# Side-chain replacements in a minibinder against a DUF2251 protein

Target, a DUF2251 domain-containing protein from Bacteroidota (possibly a single domain of it): MKMYIYEEEIFYPGKDIFIDSTADNENAVVFEDNEETGYFYAVERSDGLEILDALHIYNVKNIVDKDKPSTLKILWSEDESIALLSINDYYHAHFDFKSKAGYCRTGFPENGSWAKVKERELTDDLLESISKK

Starting minibinder, 75 residues: LNEQFTEEWRRKNGISEEDFAELLRTIEEGRELARSSDDSEEARRRRFAVVRGLYEFADKYPHIPLSLLLDAAKQ

The site on the target consisted of strands bearing Phe18, Val30, Glu32, Tyr39, Tyr41, Ile51 and Ala54, together with loops that included Asp16, Leu49 and the stretch from Phe108 to Ser113. The starting binder met it mainly through helix 3, with helix 4 contributing a little. All structures and binding outcomes were computed, and none was measured.

Every replacement was made in the binder. Each trial was built on and compared with the parent, the best design up to that point.

## Trial 1: arginine in place of Asp59

Arginine in place of Asp59 lowered predicted affinity. The aspartate, on helix 3, had packed against the target's Phe108. Arginine reversed the charge and lengthened the side chain, but the variant could not be placed reliably on the target, so the cause remained unclear.

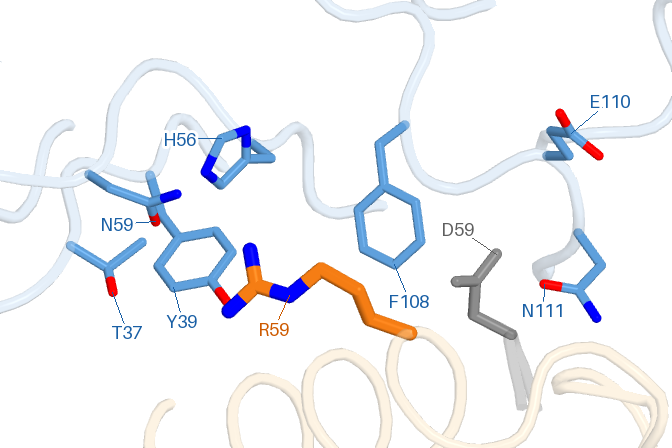
Arginine (orange) in place of Asp59 (gray), with target residues in blue, including His56, Asn59 and Phe108. In every panel, a dashed line is a polar contact in that particular model; the discussion ignores those that don't recur across predictions.

## Trial 2: phenylalanine in place of Tyr55

Phenylalanine in place of Tyr55 caused a large predicted loss. This helix 3 tyrosine had hydrogen-bonded to the target's Asp53 and Ser113 while lying against Ala54, Pro109 and Gly112. The variant had no dependable binding mode. Phenylalanine lacks only the hydroxyl, which suggested that this group helped seat the ring among polar neighbors.

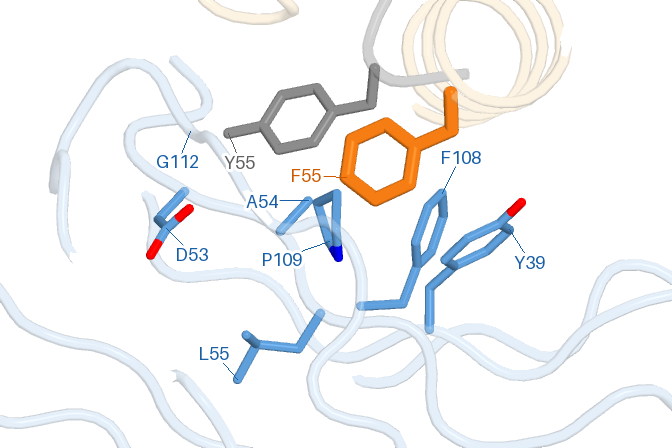
Phenylalanine in place of Tyr55, with target Asp53, Ala54, Pro109 and Gly112.

## Trial 3: phenylalanine in place of Leu66

With phenylalanine in place of Leu66, the modelled interaction got weaker. The leucine, on helix 4, had rested on Gly112 in a target loop. The variant's position was uncertain, though a rigid aromatic ring may have been too bulky so near the loop backbone.

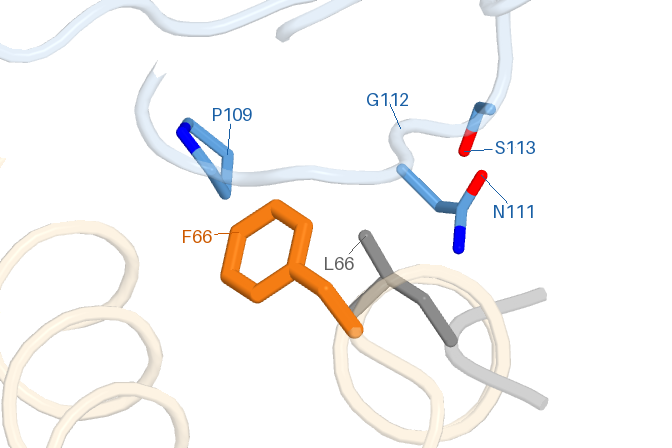
Phenylalanine in place of Leu66, beside target Pro109, Asn111, Gly112 and Ser113.

## Trial 4: arginine in place of Asp59, glutamate in place of Leu70

Arginine in place of Asp59, combined with glutamate in place of Leu70, raised predicted affinity, and this variant became the parent. Arg59 kept the contact with the target's Phe108 and reached further, packing on its His56 and hydrogen-bonding to its Asn59. Glu70, on helix 4, only grazed the target's Ser113, as the leucine had.

Other contacts shifted. The binder's Arg44 exchanged a salt bridge to target Asp20 for packing on Leu49, Arg52 lost its hydrogen bond to target Thr37, and Tyr55 moved from target Gly112 toward Tyr39. Since Arg59 alone had brought a predicted loss, Glu70 appeared to matter in this pairing, although its contacts did not show why and it was never tested alone.

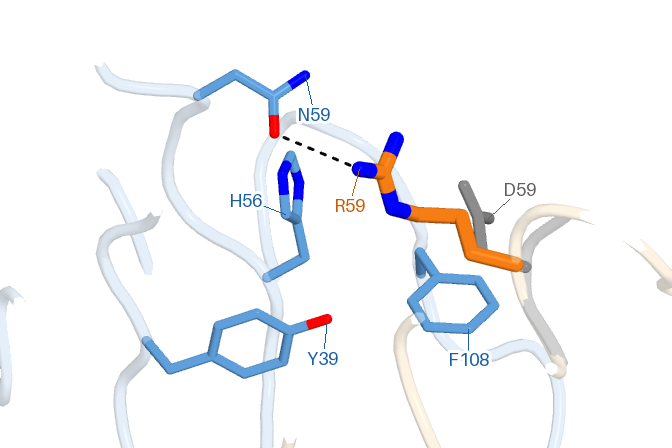
Arginine in place of Asp59, with the old binder laid onto the new pose beside target Tyr39, His56, Asn59 and Phe108.

## Trial 5: tyrosine in place of Arg52

Tyrosine in place of Arg52 left predicted affinity far lower. From helix 3, the arginine had formed a salt bridge with the target's Glu32, hydrogen-bonded to Asn34 and Tyr41, and packed on Tyr39. No reliable complex emerged for the variant. A neutral ring cannot pair with Glu32 as arginine does, a plausible reason for the loss.

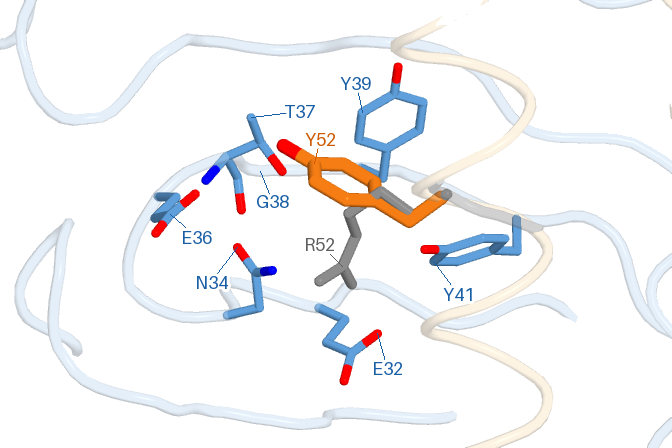
Tyrosine in place of Arg52, with the variant laid onto the earlier design's pose near target Glu32, Asn34, Tyr39 and Tyr41.

## Trial 6: valine in place of Leu66

Valine in place of Leu66 produced a large predicted gain and was carried forward. In the parent, the leucine had packed on the target's Pro109, whereas Val66 made a backbone hydrogen bond to the target's Asn111. The shorter side chain may have let helix 4 settle closer to this loop, consistent with the predicted loss for phenylalanine. The binder's Arg44 also regained its salt bridge to target Asp20, while Arg52 gave up its hydrogen bonds to target Asn34 and Tyr41.

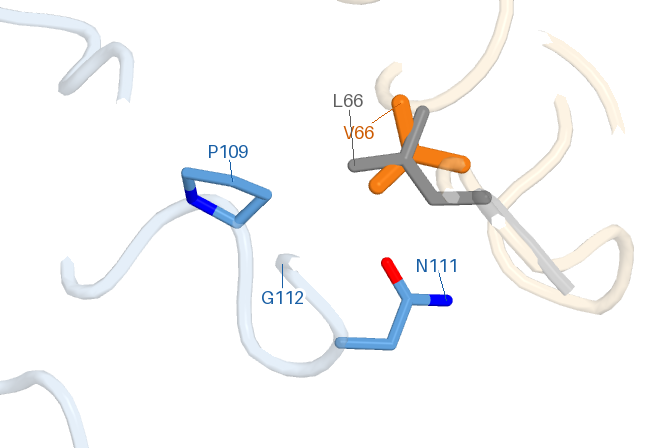
Valine in place of Leu66, beside target Pro109, Asn111 and Gly112.

## Trial 7: tyrosine in place of Val66

Tyrosine in place of Val66 made the modelled interaction much weaker. The backbone hydrogen bond to the target's Asn111 disappeared, and the ring lay against the target's Glu110 instead. Both aromatic residues tried here had now fared poorly, suggesting that bulk kept the helix from approaching the loop.

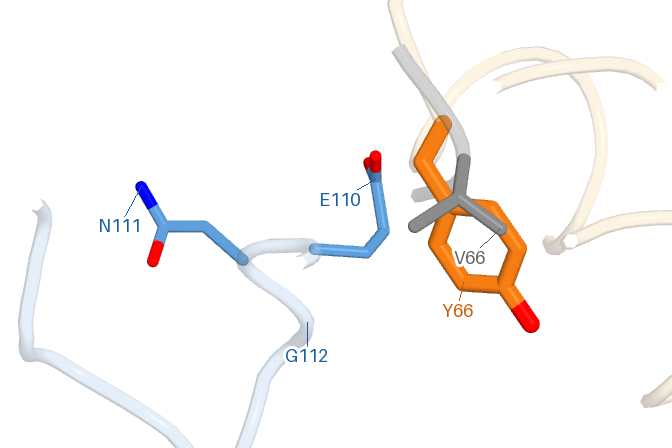
Tyrosine in place of Val66, beside target Glu110, Asn111 and Gly112.

## Trial 8: methionine in place of Arg52, aspartate in place of Glu70

The variant with methionine in place of Arg52 and aspartate in place of Glu70 was expected to be a much weaker binder. In the parent, Arg52 paired with the target's Glu32, and Glu70 now hydrogen-bonded to the target's Ser113. Methionine removed the positive charge, and aspartate shortened the acid's reach. The variant could not be positioned with confidence, and either change could have been responsible.

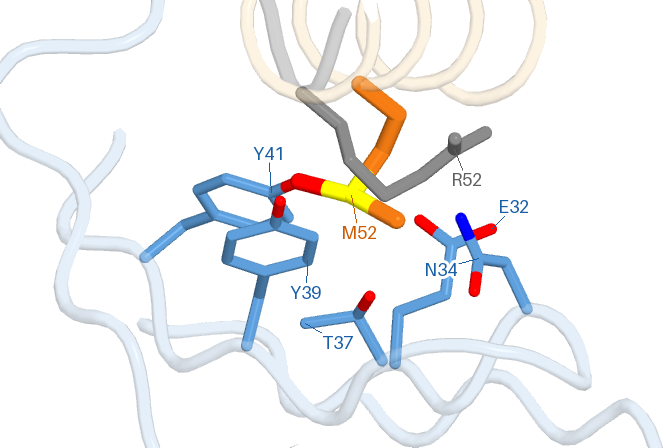
Methionine in place of Arg52, near target Glu32, Asn34, Tyr39 and Tyr41.

## Trial 9: methionine in place of Arg45, arginine in place of Glu56

Methionine in place of Arg45 together with arginine in place of Glu56 gave a large predicted loss. On helix 3, the binder's Arg45 had formed a salt bridge with target Asp16 and packed on Phe18, while Glu56 had hydrogen-bonded to and rested on target Tyr39. One change removed a charge and the other reversed one. No trustworthy arrangement was obtained, and their effects could not be separated.

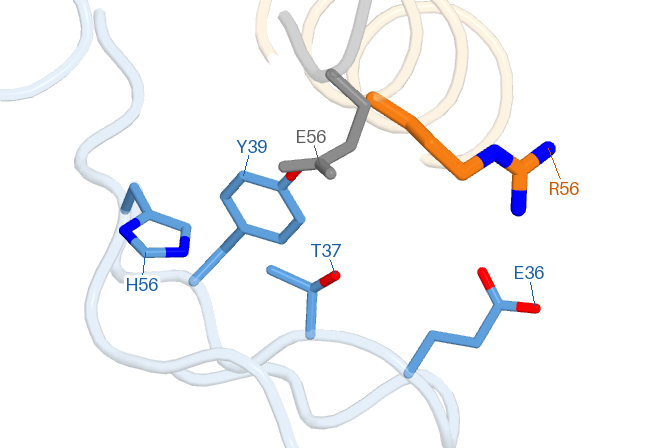
Arginine in place of Glu56, near target Glu36, Thr37, Tyr39 and His56.

## Trial 10: glutamine in place of Arg45

Glutamine in place of the binder's Arg45 sharply lowered predicted affinity and left the binding mode unresolved. Glutamine is polar but shorter and uncharged, so it cannot reproduce the salt bridge to the target's Asp16. This single replacement suggested that the position needed arginine's charge, its reach across the target's Phe18, or both.

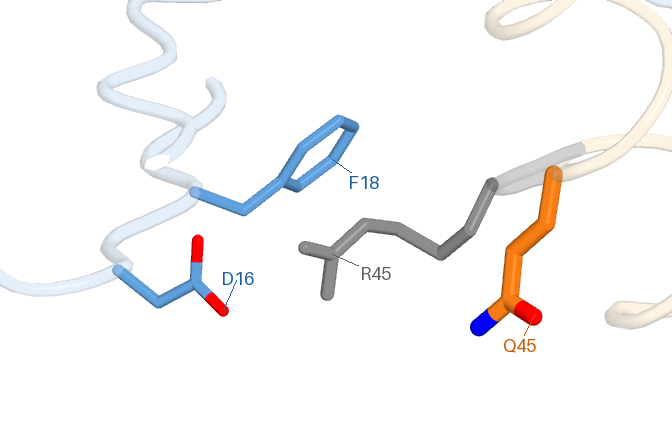
Glutamine in place of Arg45, beside target Asp16 and Phe18.

## Trial 11: tyrosine in place of Arg45, leucine in place of Phe48

With tyrosine in place of Arg45 and leucine in place of Phe48, the modelled interaction got far weaker. Phe48, on helix 3, had occupied a hydrophobic patch formed by the target's Phe18, Val30, Tyr41, Val43 and Ile51, which the smaller leucine might fill less well. However, the variant had no reliable placement, and losing the salt bridge from Arg45 to target Asp16 could have been enough on its own.

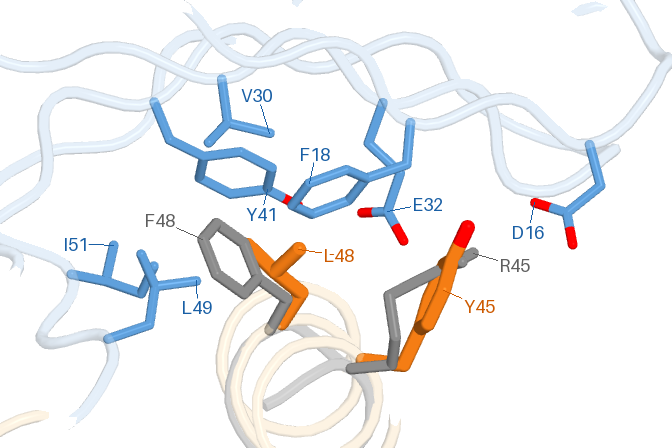
Leucine in place of Phe48 and tyrosine in place of Arg45, with target Asp16, Phe18, Val30, Tyr41 and Ile51.

## Trial 12: isoleucine in place of Glu41, aspartate in place of Glu56

Isoleucine in place of Glu41, paired with aspartate in place of Glu56, led to much lower predicted affinity. Glu41, on helix 3, had only brushed the target's Phe18, and isoleucine made no lasting contact. Asp56 kept the hydrogen bond to the target's Tyr39 but no longer packed on it, perhaps because it was too short. The binder's Arg44 also lost its salt bridge to target Asp20. Neither replacement could be singled out as the cause.

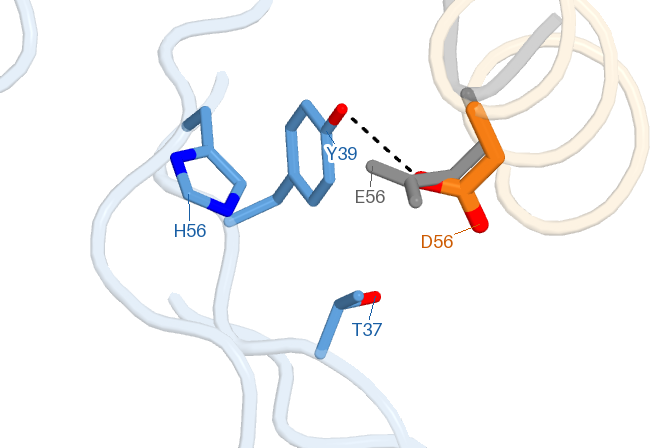
Aspartate in place of Glu56, near target Thr37, Tyr39 and His56.

## Trial 13: tyrosine in place of Arg44

Tyrosine in place of Arg44 brought a predicted gain, making this variant the new parent. The helix 3 arginine had formed a salt bridge with the target's Asp20, but it also sat close to the target's own positively charged Arg45. Tyrosine preserved the packing on target Phe18 and Leu49 and hydrogen-bonded to that target arginine. Relief of charge repulsion probably outweighed the lost salt bridge. In addition, the binder's Arg47 came to rest on target Leu49, and Arg59 switched its hydrogen bond from target Asn59 to His56.

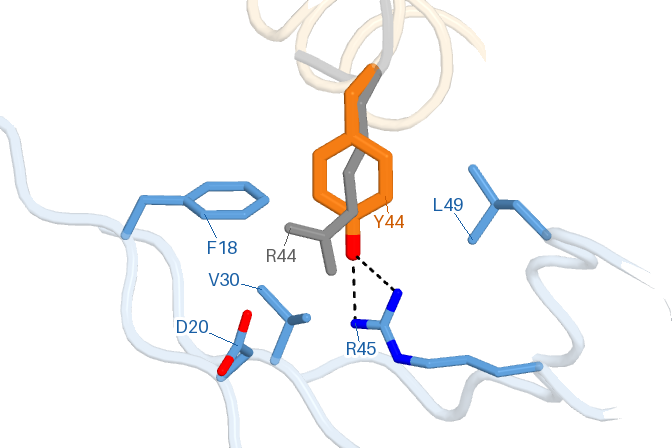
Tyrosine in place of Arg44, with target Phe18, Asp20, Arg45 and Leu49.

## Trial 14: isoleucine in place of Gln4

Isoleucine in place of Gln4 weakened the modelled interaction. Neither residue, in a loop near the binder's N terminus, touched the target consistently. The hydrogen bond from the binder's Arg59 moved from target His56 back to Asn59, but the contacts offered no clear explanation.

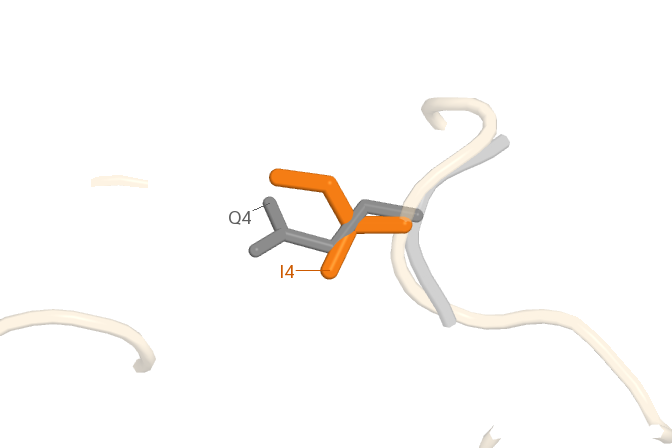
Isoleucine in place of Gln4, with no target residue close enough to be drawn.

## Trial 15: alanine in place of Arg59

Alanine in place of Arg59 was expected to yield a far weaker binder. It still touched the target's Phe108 but lost both the hydrogen bond and the packing with the target's His56. Nearby, the binder's Glu56 shifted its packing from target Tyr39 to Phe108, Arg52 left target Asn34, and Tyr55 met target Gly112. Arginine's reach thus appeared useful in this parent, although it had not helped the starting design.

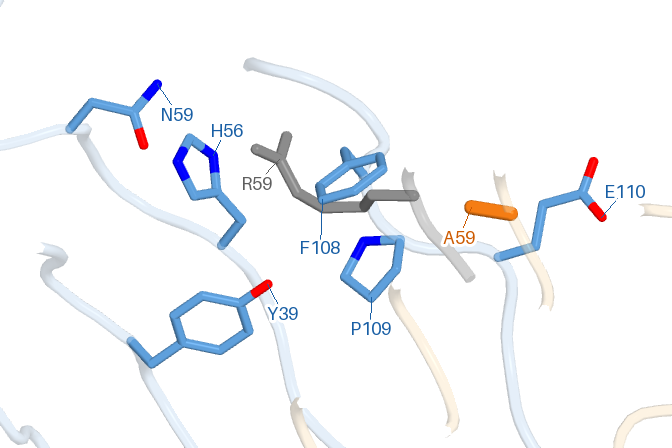
Alanine in place of Arg59, near target Tyr39, His56, Asn59 and Phe108.

## Trial 16: valine in place of Ile15

Valine in place of Ile15 left predicted affinity essentially unchanged, and the parent was retained. This binder loop position made no persistent target contact with either residue, so a conservative change had little to disturb at the interface.

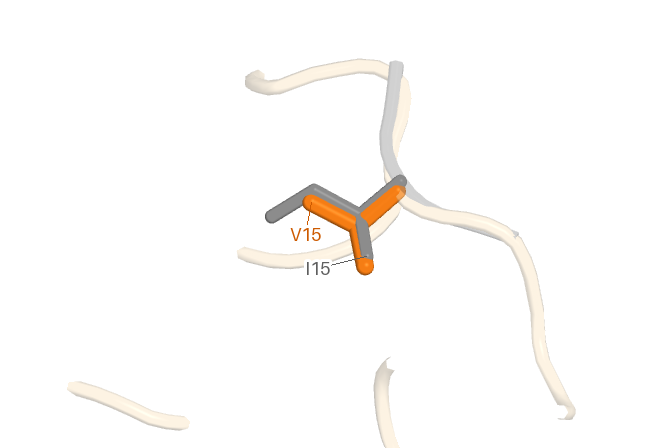
Valine in place of Ile15, with no target residue near enough to be shown.

## Trial 17: arginine in place of Tyr44, phenylalanine in place of Tyr55

Arginine in place of Tyr44 and phenylalanine in place of Tyr55 together caused a large predicted loss. Arg44 recovered the salt bridge to target Asp20, but again lay near the like charge of target Arg45, and the binder's Arg47 lost contact with target Leu49. Tyr55 had by now packed only on target Ala54, and phenylalanine kept that contact and added Pro109.

The loss exceeded the earlier predicted gain from Tyr44, hinting that Phe55 also contributed. The contacts did not explain this, as Tyr55 made no hydrogen bond to the target in this parent.

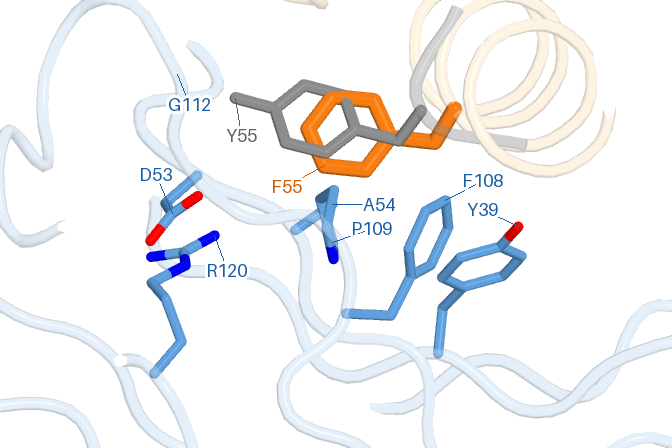
Phenylalanine in place of Tyr55, with target Tyr39, Asp53, Ala54 and Pro109.

## Trial 18: lysine in place of Glu56

Lysine in place of Glu56 made predicted affinity much lower. It formed a salt bridge with the target's Glu36 but abandoned the hydrogen bond and packing with the target's Tyr39. The new ion pair apparently could not compensate, and a positive charge between the binder's Arg52 and Arg59 may have added repulsion along the helix.

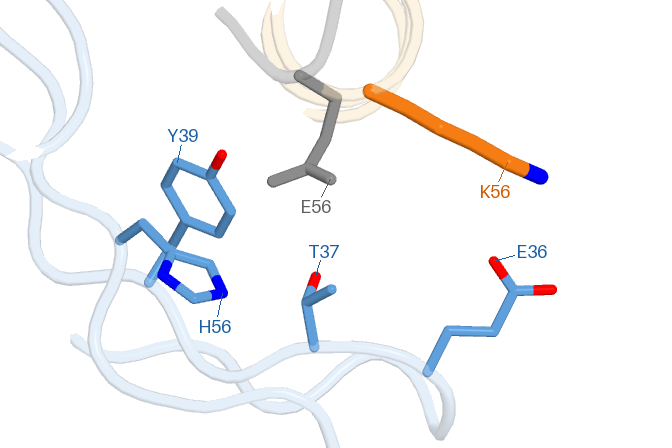
Lysine in place of Glu56, near target Glu36, Thr37, Tyr39 and His56.

## Trial 19: asparagine in place of Glu56

Asparagine in place of Glu56 gave a predicted loss, though a smaller one than lysine. It retained both the hydrogen bond and the packing with the target's Tyr39. Elsewhere, the binder's Arg52 gained packing on target Glu32, Arg59 switched its hydrogen bond from target His56 to Asn59, and Glu70 lost its bond to the backbone of target Ser113. Engaging Tyr39 seemed to limit the loss, but glutamate's length and charge probably both counted.

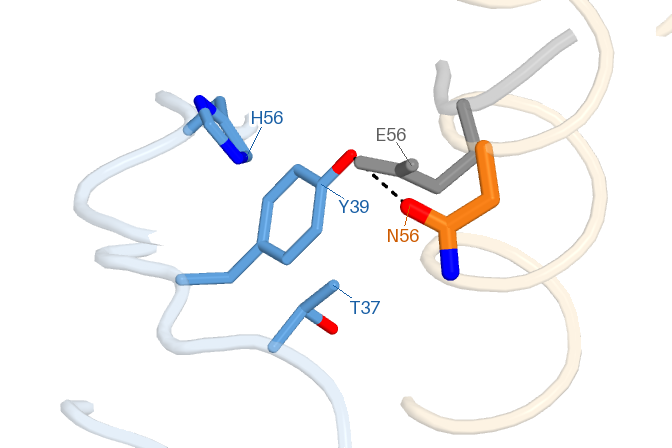
Asparagine in place of Glu56, near target Thr37, Tyr39 and His56.

## The final design

The best design overall came from trial 13 and carried Tyr44, Arg59, Val66 and Glu70. Its interface was modelled with confidence, and its predicted affinity was far higher than that of the starting binder.

Final sequence: LNEQFTEEWRRKNGISEEDFAELLRTIEEGRELARSSDDSEEAYRRRFAVVRGLYEFARKYPHIPVSLLEDAAKQ

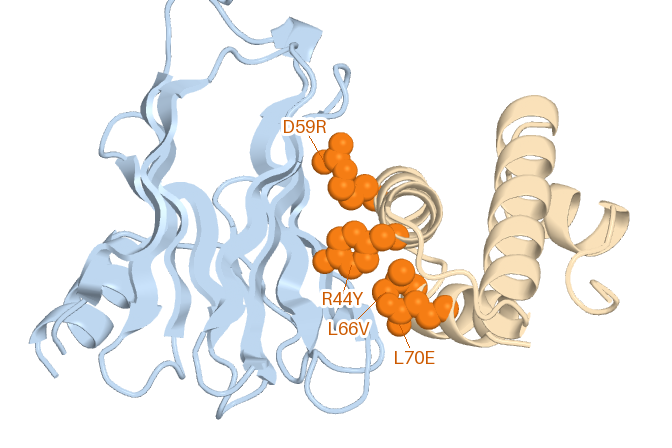
The whole final complex, with the target in pale blue, the binder in pale orange and side chains that differ from the start as orange spheres.

## What the target wants from a binder

The predictions favored a helix with a hydrophobic center and well-matched polar residues on either side. The binder's Phe48 and Val51 covered the patch around target Tyr41 and Ile51, although neither was tested alone. Positive charge was preferred at binder positions 45 and 52, opposite target Asp16 and Glu32. At position 44, a neutral tyrosine suited target Phe18, Leu49 and Arg45 better than arginine did.

Further along helix 3, the models favored tyrosine at 55, over target Ala54, and glutamate at 56, against target Tyr39. Arginine at 59 reached target His56 and Phe108, but was favored only alongside glutamate at 70, which ultimately hydrogen-bonded to target Ser113. Position 66 did best with the compact valine, even though it was not among the final model's contacts.

The predictions argued against aromatic bulk at 66, neutral residues at 45 or 52, phenylalanine at 55, shorter or positive side chains at 56, and alanine at 59. They also disfavored a positive charge beside the target's Arg45, even one that supplied a salt bridge.